# Antibody mutations against a cyanobacterial lysine methyltransferase

The target was a lysine methyltransferase from Cyanophyceae: MLIVGNTNLKGRGVFAQKRFLKGEIIERVPVVVIPAEQVEFLDKTLLGNYYYDWEDKAAAIALGLSSLINHSYHPNSYYVKKFADRELDLIAYRDIEAAEEITANYNGSPDDKSPIWFEVVDEIFSIN

The starting antibody Fv was: VH: EVQLVQSGAEVKKPGESLKISCKGSGYTYRIPYSGWVRQMPGKGLEWMGMIDMFFGDTYYSEKFKVQVTISADKSISTAYLQWSSLKASDTAMYYCARAGKGMGPLFQYWGQGTLVTVSS VL: DIVMTQTPLSLSVTPGQPASISCRSSQSVVDSHGDTGLHWYLQKPGQSPQLLIYEASNRFSGVPDRFSGSGSGTDFTLKISRVEAEDVGVYYCMQALQAPLTFGQGTKVEIK

A model of the two together, with the target as the first chain:
Amino acid sequence: MLIVGNTNLKGRGVFAQKRFLKGEIIERVPVVVIPAEQVEFLDKTLLGNYYYDWEDKAAAIALGLSSLINHSYHPNSYYVKKFADRELDLIAYRDIEAAEEITANYNGSPDDKSPIWFEVVDEIFSIN
Amino acid sequence: EVQLVQSGAEVKKPGESLKISCKGSGYTYRIPYSGWVRQMPGKGLEWMGMIDMFFGDTYYSEKFKVQVTISADKSISTAYLQWSSLKASDTAMYYCARAGKGMGPLFQYWGQGTLVTVSS
Amino acid sequence: DIVMTQTPLSLSVTPGQPASISCRSSQSVVDSHGDTGLHWYLQKPGQSPQLLIYEASNRFSGVPDRFSGSGSGTDFTLKISRVEAEDVGVYYCMQALQAPLTFGQGTKVEIK
């Protein structure tokens, strides 16, 4: 359904192997929740670029290809955090054709134009 | 906070080799692209190339591709720009800059610059 | 290579007056998702460049709201609604859609 491939200047990305219709669940994955007091150590590693913000200032590592999607301010997907189930759903925001790169807005909302890292505060991470 | 500290000014003669450095501190693992930008005296900015510090992929402007080597030592969060044989026309200010991935190179962090003077 | 052309190359502005800088690319800098790989940098005298505007129109953190960016495709504009003394320097547009990354020639902004 999904495949990892190379992008021009964004490193690796995740690509659709089939058509997804708007509203379709692209991927549902379990997450590993990292307690808030450990997040500062995560930020000192490469994994600081791959976790999602979770509840209570914790972080979550998605155990699937959803951890490798690239950012777009015009995304074709969005994610839904299922805190109680410790899961994340990646959902098509519009129709996605086969071979198209799957992207999400790292700010957590498809239309949020805020900068996606780094310069502002410690809690701005790769994916909110 | 991420800081980039470049090696000090250099005075060299044509034909000599040179390797200048750019050391990052703070959350450097989160900003994997390290780029080099040349500014000749009184001139504008020129992108020379960049390296993904973790995976080693390099990208060069065609103008600089055979003139310099870009490398990195990720264990000390340091990127390098290297000449095997300097020319007088290499006299310039050299900036390093770093960017995260995810929306293409957006250089938010810049070093203080390294002035390289090549004269006979 | 995508060529970035800025106009004017120099501006002399009375304090408090507006300024406008144009940047044109030789081909579209919008990717297949609609993201615009066009950024604006300011280099103040004696300093390293600093990011002002990303993705054509978004102000970077700490950038005053008198700065605004606009445009699409190949034609982009940076505006300063009321120029202040601290705005002096050289403004560069840069495309980051594809390698090689390329800067415009720069626009020097001075106070009269």
């Amino acid at each position: 359904m999904l495949i990892v491939g190379n992008t021009n200047l964004k490193g690796r990305g995740v690509f659709a192997q089939k058509r997804f219709l708007k509203g379709e669940i692209i991927e549902r994955v379990p997450v590993v929740v990292i307690p808030a007091e450990q997040v500062e150590f995560l930020d000192k590693t490469l994994l600081g670029n791959y976790y999602y913000d979770w509840e209570d200032k914790a972080a979550a590592i998605a155990l699937g290809l959803s951890s490798l999607i690239n950012h777009s301010y015009h995304p074709n997907s969005y994610y839904v955090k299922k805190f109680a189930d410790r899961e994340l759903d990646l959902i098509a925001y519009r129709d996605i054709e086969a071979a198209e790169e799957i992207t999400a807005n790292y700010n957590g909302s498809p239309d949020d134009k805020s900068p996606i890292w780094f310069e502002v505060v410690d809690e701005i991470f790769s994916i909110n | 906070e991420v800081q980039l500290v470049q090696s000090g000014a250099e005075v060299k003669k044509p034909g000599e080799s040179l390797k200048i450095s750019c050391k990052g501190s703070g959350y450097t693992y989160r900003i994997p692209y390290s780029g080099w930008v040349r500014q000749m005296p009184g001139k504008g900015l020129e992108w020379m190339g960049m390296i993904d510090m973790f995976f080693g992929d390099t990208y060069y402007s065609e103008k600089f591709k055979v003139q310099v080597t870009i490398s990195a030592d990720k264990s000390i969060s340091t990127a390098y720009l290297q000449w095997s044989s300097l020319k007088a026309s290499d006299t310039a200010m050299y900036y390093c800059a770093r960017a995260g991935k995810g929306m293409g190179p957006l250089f938010q962090y810049w070093g203080q610059g390294t002035l390289v003077t090549v004269s006979s | 290579d995508i060529v970035m052309t800025q106009t004017p190359l120099s501006l002399s502005v009375t304090p408090g007056q507006p300024a406008s800088i144009s940047c044109r690319s030789s081909q579209s800098v919008v990717d297949s998702h609609g993201d615009t790989g066009l950024h604006w940098y300011l280099q103040k005298p004696g300093q390293s460049p600093q990011l002002l505007i990303y993705e054509a129109s978004n102000r970077f953190s700490g950038v005053p709201d008198r700065f605004s960016g606009s445009g699409s495709g190949t034609d982009f504009t940076l505006k300063i609604s009321r120029v202040e003394a601290e705005d002096v320097g050289v403004y560069y547009c840069m495309q980051a859609l594809q390698a090689p990354l390329t800067f415009g020639q720069g626009t020097k902004v001075e106070i009269k």

All structures and binding effects here came from computation, not experiment.

## The light-chain contacts

In round 1, when L:H33Y/L:Y54M was introduced, the predicted complex was far weaker. (H: and L: mark the antibody's sequentially numbered heavy and light chains; target residues have no prefix.) L:His33 had rested against Glu101 and Thr103, while L:Tyr54 had contacted Tyr73 and Pro115 and hydrogen-bonded to the Lys113 backbone. The variant could not be placed reliably, and neither mutation could be blamed alone. The starting design remained the incumbent.

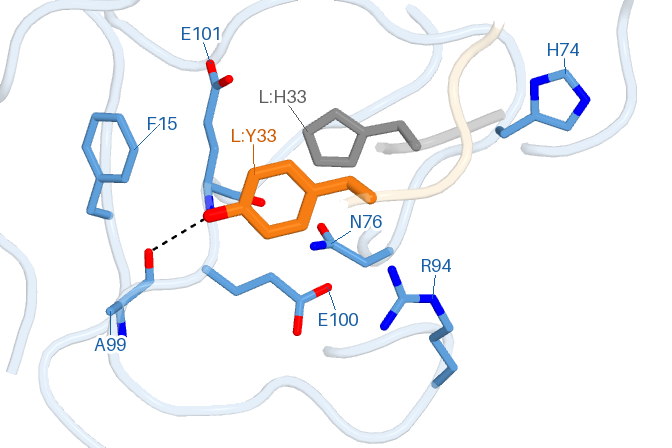
L:H33Y near His74, Glu100 and Glu101, with the old side chain gray, the new one orange and target residues blue. Dashes in these pictures mark polar contacts in a single prediction; the text follows the consensus of the predictions, so the two can differ.

In round 2, the modelled interaction of H:F55E/L:H33T gained strength, and this variant became the incumbent. Neither side chain at H:55 held a steady contact, and the smaller L:Thr33 only grazed Glu101, Thr103 and nearby residues. A backbone hydrogen bond appeared from H:Glu1 to Glu119, but the mutated sites offered no clear explanation.

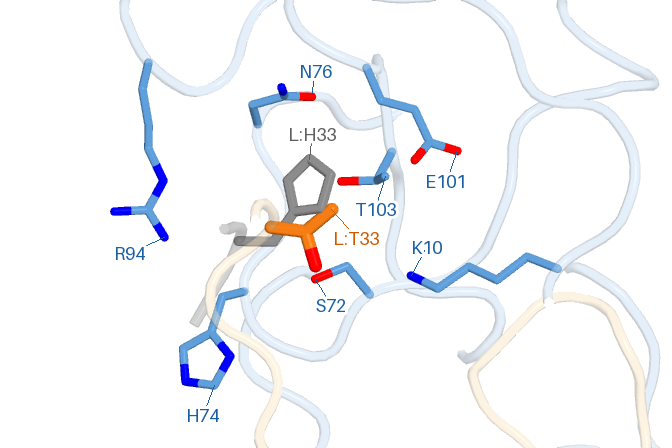
L:H33T among Lys10, Ser72, His74, Glu101 and Thr103.

For round 3's L:Q98F variant, the interface was predicted to bind worse, and the mutation was dropped. Glutamine had brushed Asn8 and Leu9; phenylalanine pressed against Asn8, and the H:Glu1 bond disappeared. A nonpolar ring was perhaps a poor partner for the polar asparagine.

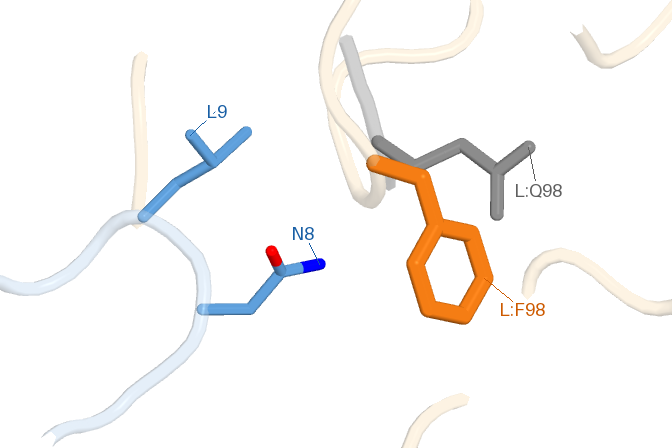
L:Q98F beside Asn8 and Leu9.

## The heavy-chain loops and the His71–His74 stretch

After H:Y29R/H:G102K in round 4, the binder showed a predicted gain in affinity, and both mutations were kept. H:Arg29 traded tyrosine's contacts with Lys44 and Thr45 for one with acidic Asp43, retaining the backbone hydrogen bond to Asn49. H:Lys102 preserved glycine's backbone pairing with His71, while its long side chain lay against Tyr50 and Tyr106 and hydrogen-bonded to Asn70. Either mutation could have helped.

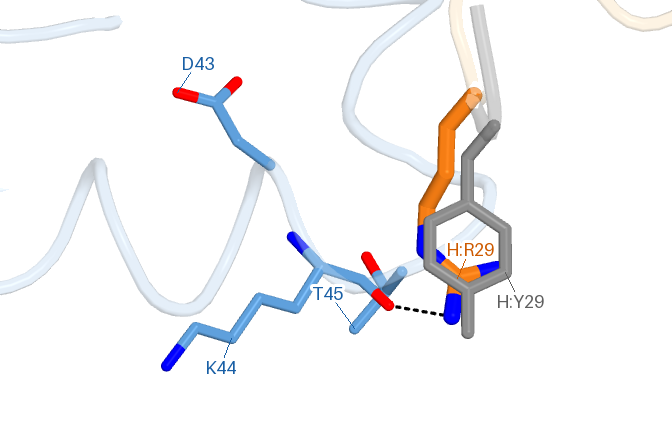
H:Y29R beside Asp43, Lys44 and Thr45.

When H:R30A/H:Y33T/L:D35T was introduced in round 5, the computed complex was far weaker, so the incumbent stood. H:Ala30 lost arginine's hydrogen bond to the Gly48 backbone and its contacts with Phe118 and Phe125. H:Thr33 lost tyrosine's hold on Leu9. L:Thr35 still bonded to Ser72 but gave up aspartate's salt bridge with Lys10 and its bonds to the Tyr73 and His74 backbone. The costs could not be separated.

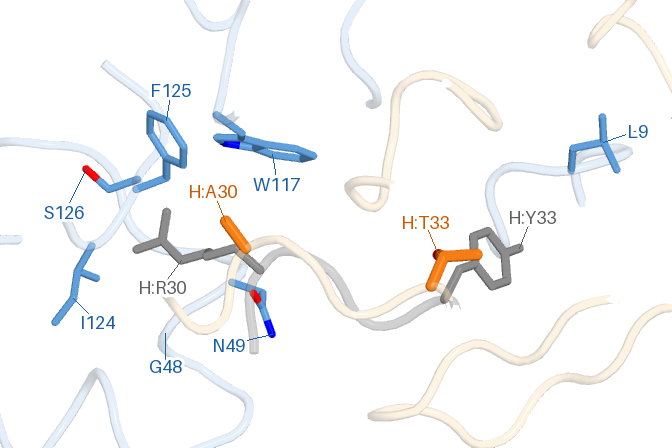
H:R30A/H:Y33T with Leu9, Gly48, Asn49 and Phe125.

In round 6, the modelled interaction of L:G34S/L:Y54D lost strength against the incumbent, and the pair was discarded. L:Ser34 engaged His74 more closely than glycine had, adding a backbone hydrogen bond. L:Asp54, however, met Trp117 in place of Tyr73, Pro115 and Lys113. Losing the aromatic ring and its hydroxyl plausibly outweighed anything serine added.

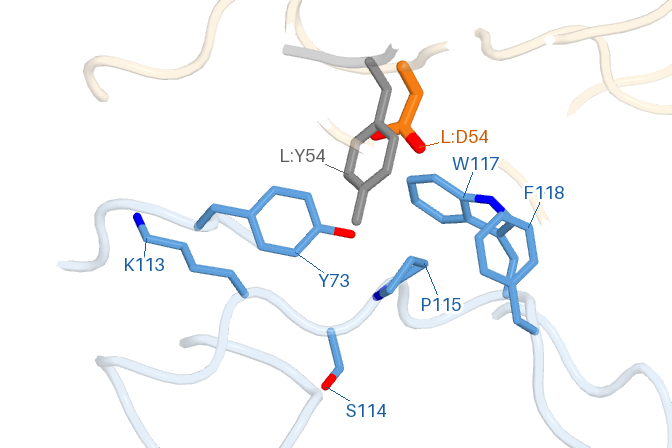
L:Y54D among Tyr73, Lys113, Pro115 and Trp117.

For round 7's H:K102H variant, the interface was predicted to bind about as well, and lysine stayed. Histidine reproduced the contacts with Tyr50, Tyr106, Asn70 and His71 and added a hydrogen bond to the Asn49 backbone. The site apparently valued packing and hydrogen bonding more than a full positive charge.

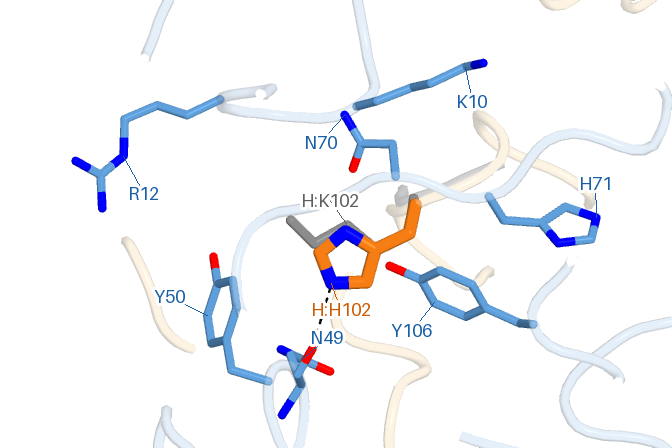
H:K102H among Asn49, Tyr50, Asn70, His71 and Tyr106.

After H:K101H in round 8, the binder showed a large loss in predicted affinity, and the incumbent was retained. H:Lys101 had lain against Lys10, whereas histidine only skimmed Leu9, Lys10 and Gly11. Lysine's reach and flexibility may have mattered, though so modest a contact change did not explain the size of the loss.

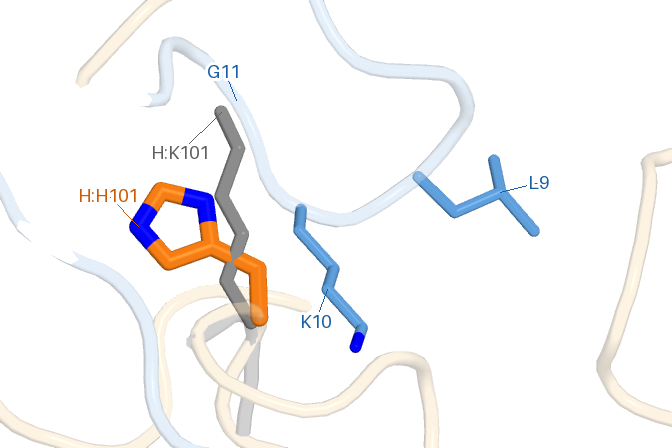
H:K101H beside Leu9, Lys10 and Gly11.

When H:R29Y was introduced in round 9, the predicted complex was weaker, so arginine stayed. Tyrosine kept the backbone bond to Asn49 but contacted Lys44 instead of Asp43. This reversion isolated part of round 4: H:Arg29 contributed in its own right, probably by bringing positive charge toward an acidic residue.

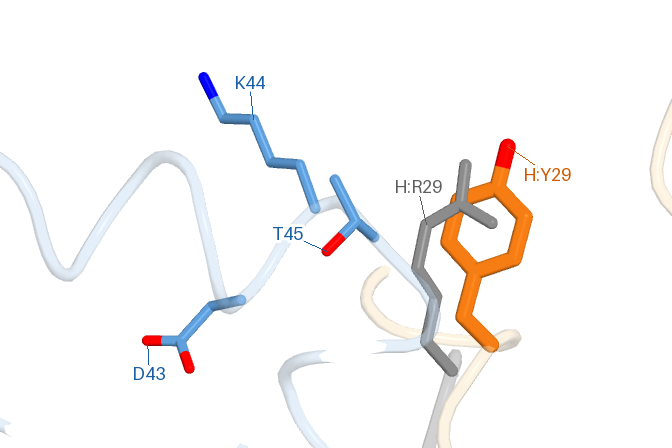
H:R29Y beside Asp43, Lys44 and Thr45.

## CDR-H3 beside Ile116 and Trp117

In round 10, the modelled interaction of H:M103A gained strength, making it the incumbent. Alanine touched His71 and Ile116, as methionine had. Elsewhere, L:Thr33 gained a hydrogen bond to Ser72, and L:Asp35 settled against Tyr73 while losing its Lys10 salt bridge. Removing surplus bulk may have let the neighboring loops seat better.

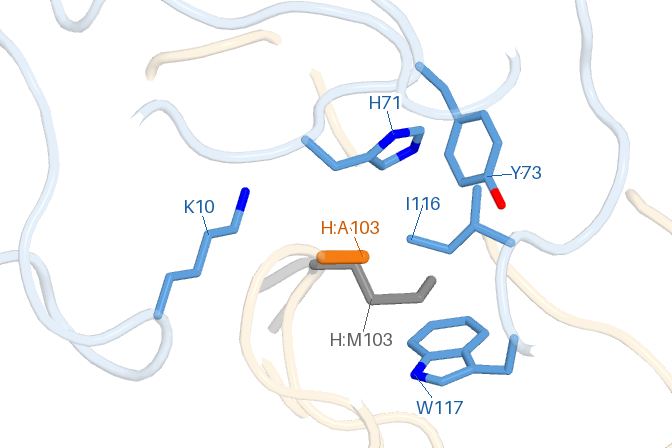
H:M103A with His71, Tyr73 and Ile116.

For round 11's H:T28K/H:G100P/H:Q108M variant, the interface was predicted to bind better, and all three mutations were carried forward. H:Lys28 lost threonine's contact with Phe118, H:Pro100 grazed Trp117 where glycine had no steady partner, and H:Met108 brushed Ile116 instead of Trp117. These contacts explained little. Proline might have stiffened the loop, since H:Lys102 newly reached Asn49 and the Leu68 backbone, but no mutation was tested alone.

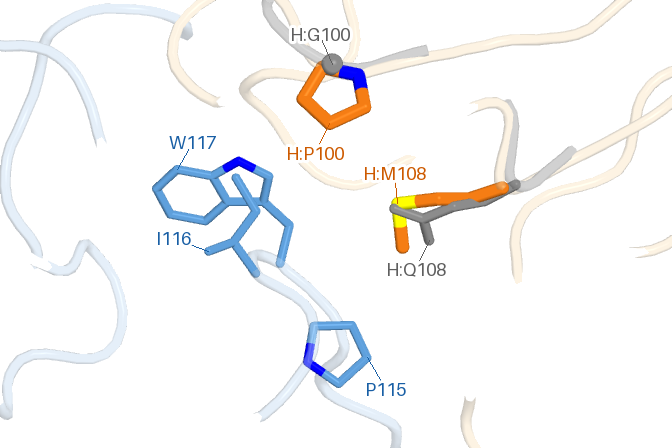
H:G100P/H:Q108M near Pro115, Ile116 and Trp117.

## The first and second CDRs of each chain

After H:R29Y/L:T33H in round 12, the binder showed a predicted loss in affinity, and the pair was dropped. In the incumbent, H:Arg29 now lay against Tyr51 and formed a salt bridge with Asp53. Tyrosine instead spread across Asp43 through Leu46 and Gly48, bonding to the Lys44 backbone. L:His33 kept threonine's Thr103 contact and added a hydrogen bond to Glu101. Broader contact apparently could not replace the charge pair.

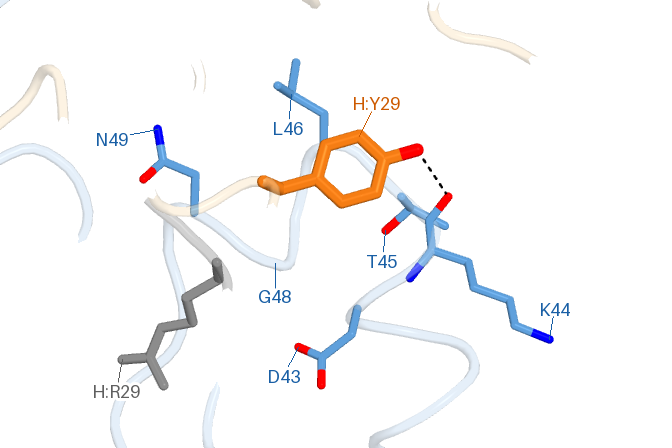
H:R29Y near Asp43, Lys44, Leu46 and Gly48, with the old binder laid onto the new pose.

When L:T33H was introduced alone in round 13, the predicted complex was about as tight, and threonine stayed. Histidine again bonded to Glu101, while the salt bridge from L:Asp31 to Lys10 disappeared, as it had in round 12. This pointed to H:R29Y as the likely source of that round's loss, and cautioned against crediting round 2 to threonine alone.

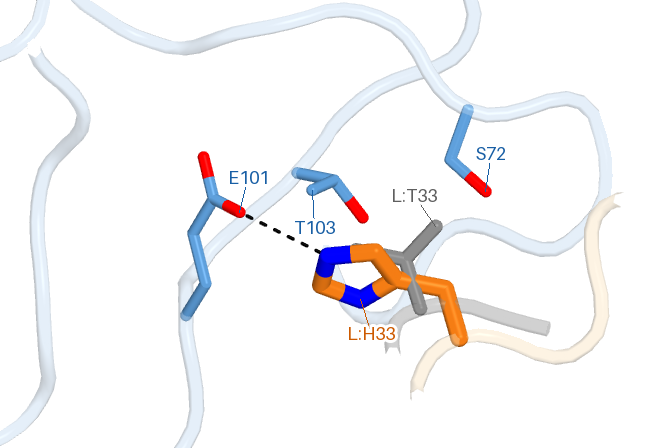
L:T33H beside Ser72, Glu101 and Thr103.

In round 14, the modelled interaction of H:K28H/H:F54Q lost strength, leaving the incumbent in place. Neither residue at H:28 held a steady contact. H:Phe54 had covered Lys44, Thr45 and Leu46, whereas glutamine made only glancing contacts there. Lost nonpolar packing was the likelier cause, though it was not isolated.

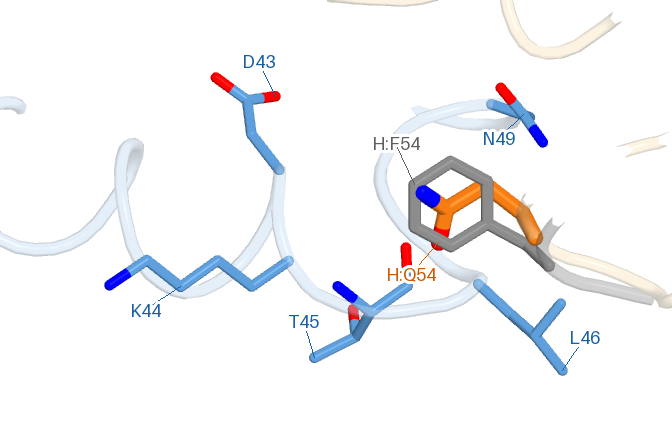
H:F54Q beside Lys44, Thr45, Leu46 and Asn49.

For round 15's H:P100G/L:E55D variant, the interface was predicted to bind far worse, and neither mutation was kept. Direct contacts did not explain this: H:100 still grazed Trp117, and L:55 still met Tyr73. Elsewhere, H:Arg30 let go of Trp117 and the Tyr51 backbone. A more flexible loop, a shorter acidic side chain, or both could have been responsible.

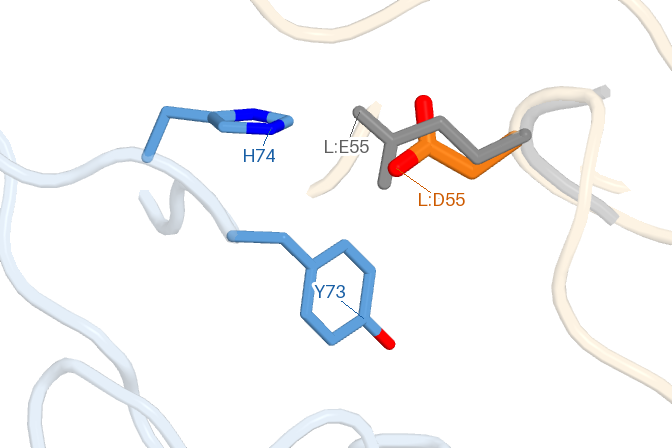
L:E55D beside Tyr73 and His74.

## The whole interface

The best design emerged in round 11 and was predicted to bind far better than the start, with a confidently modelled interface. It carried H:T28K/H:Y29R/H:F55E/H:G100P/H:G102K/H:M103A/H:Q108M and L:H33T.

Its sequence was: VH: EVQLVQSGAEVKKPGESLKISCKGSGYKRRIPYSGWVRQMPGKGLEWMGMIDMFEGDTYYSEKFKVQVTISADKSISTAYLQWSSLKASDTAMYYCARAPKKAGPLFMYWGQGTLVTVSS VL: DIVMTQTPLSLSVTPGQPASISCRSSQSVVDSTGDTGLHWYLQKPGQSPQLLIYEASNRFSGVPDRFSGSGSGTDFTLKISRVEAEDVGVYYCMQALQAPLTFGQGTKVEIK

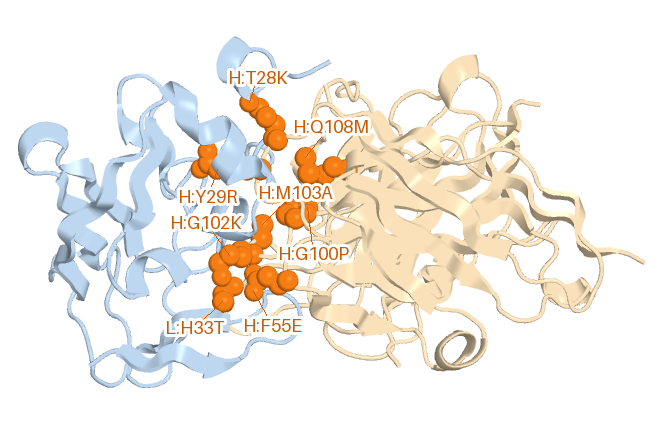
The whole final complex, with the target pale blue, the binder pale orange and side chains that differ from the start as orange spheres.

On the heavy chain, the predictions favored arginine at H:29 near acidic target residues, lysine at H:101 beside Lys10, and a small side chain at H:103 against His71 and Ile116. H:102 accepted lysine or histidine, each able to contact Tyr50 and Tyr106 while hydrogen-bonding to Asn70.

Combined mutations gave less direct support for aromatic rings at H:33 against Leu9, H:54 against Lys44 through Leu46, and L:54 against Tyr73 and Pro115. They likewise favored retaining H:Arg30 and L:Asp35, which bonded to the target's backbone, and H:Pro100 together with L:Glu55. L:33 tolerated threonine or histidine.

The predictions disfavored tyrosine at H:29, histidine at H:101, phenylalanine at L:98, and variants that replaced the contacting aromatic rings. Overall, they rewarded suitable charge, size and hydrogen bonding more consistently than added contact.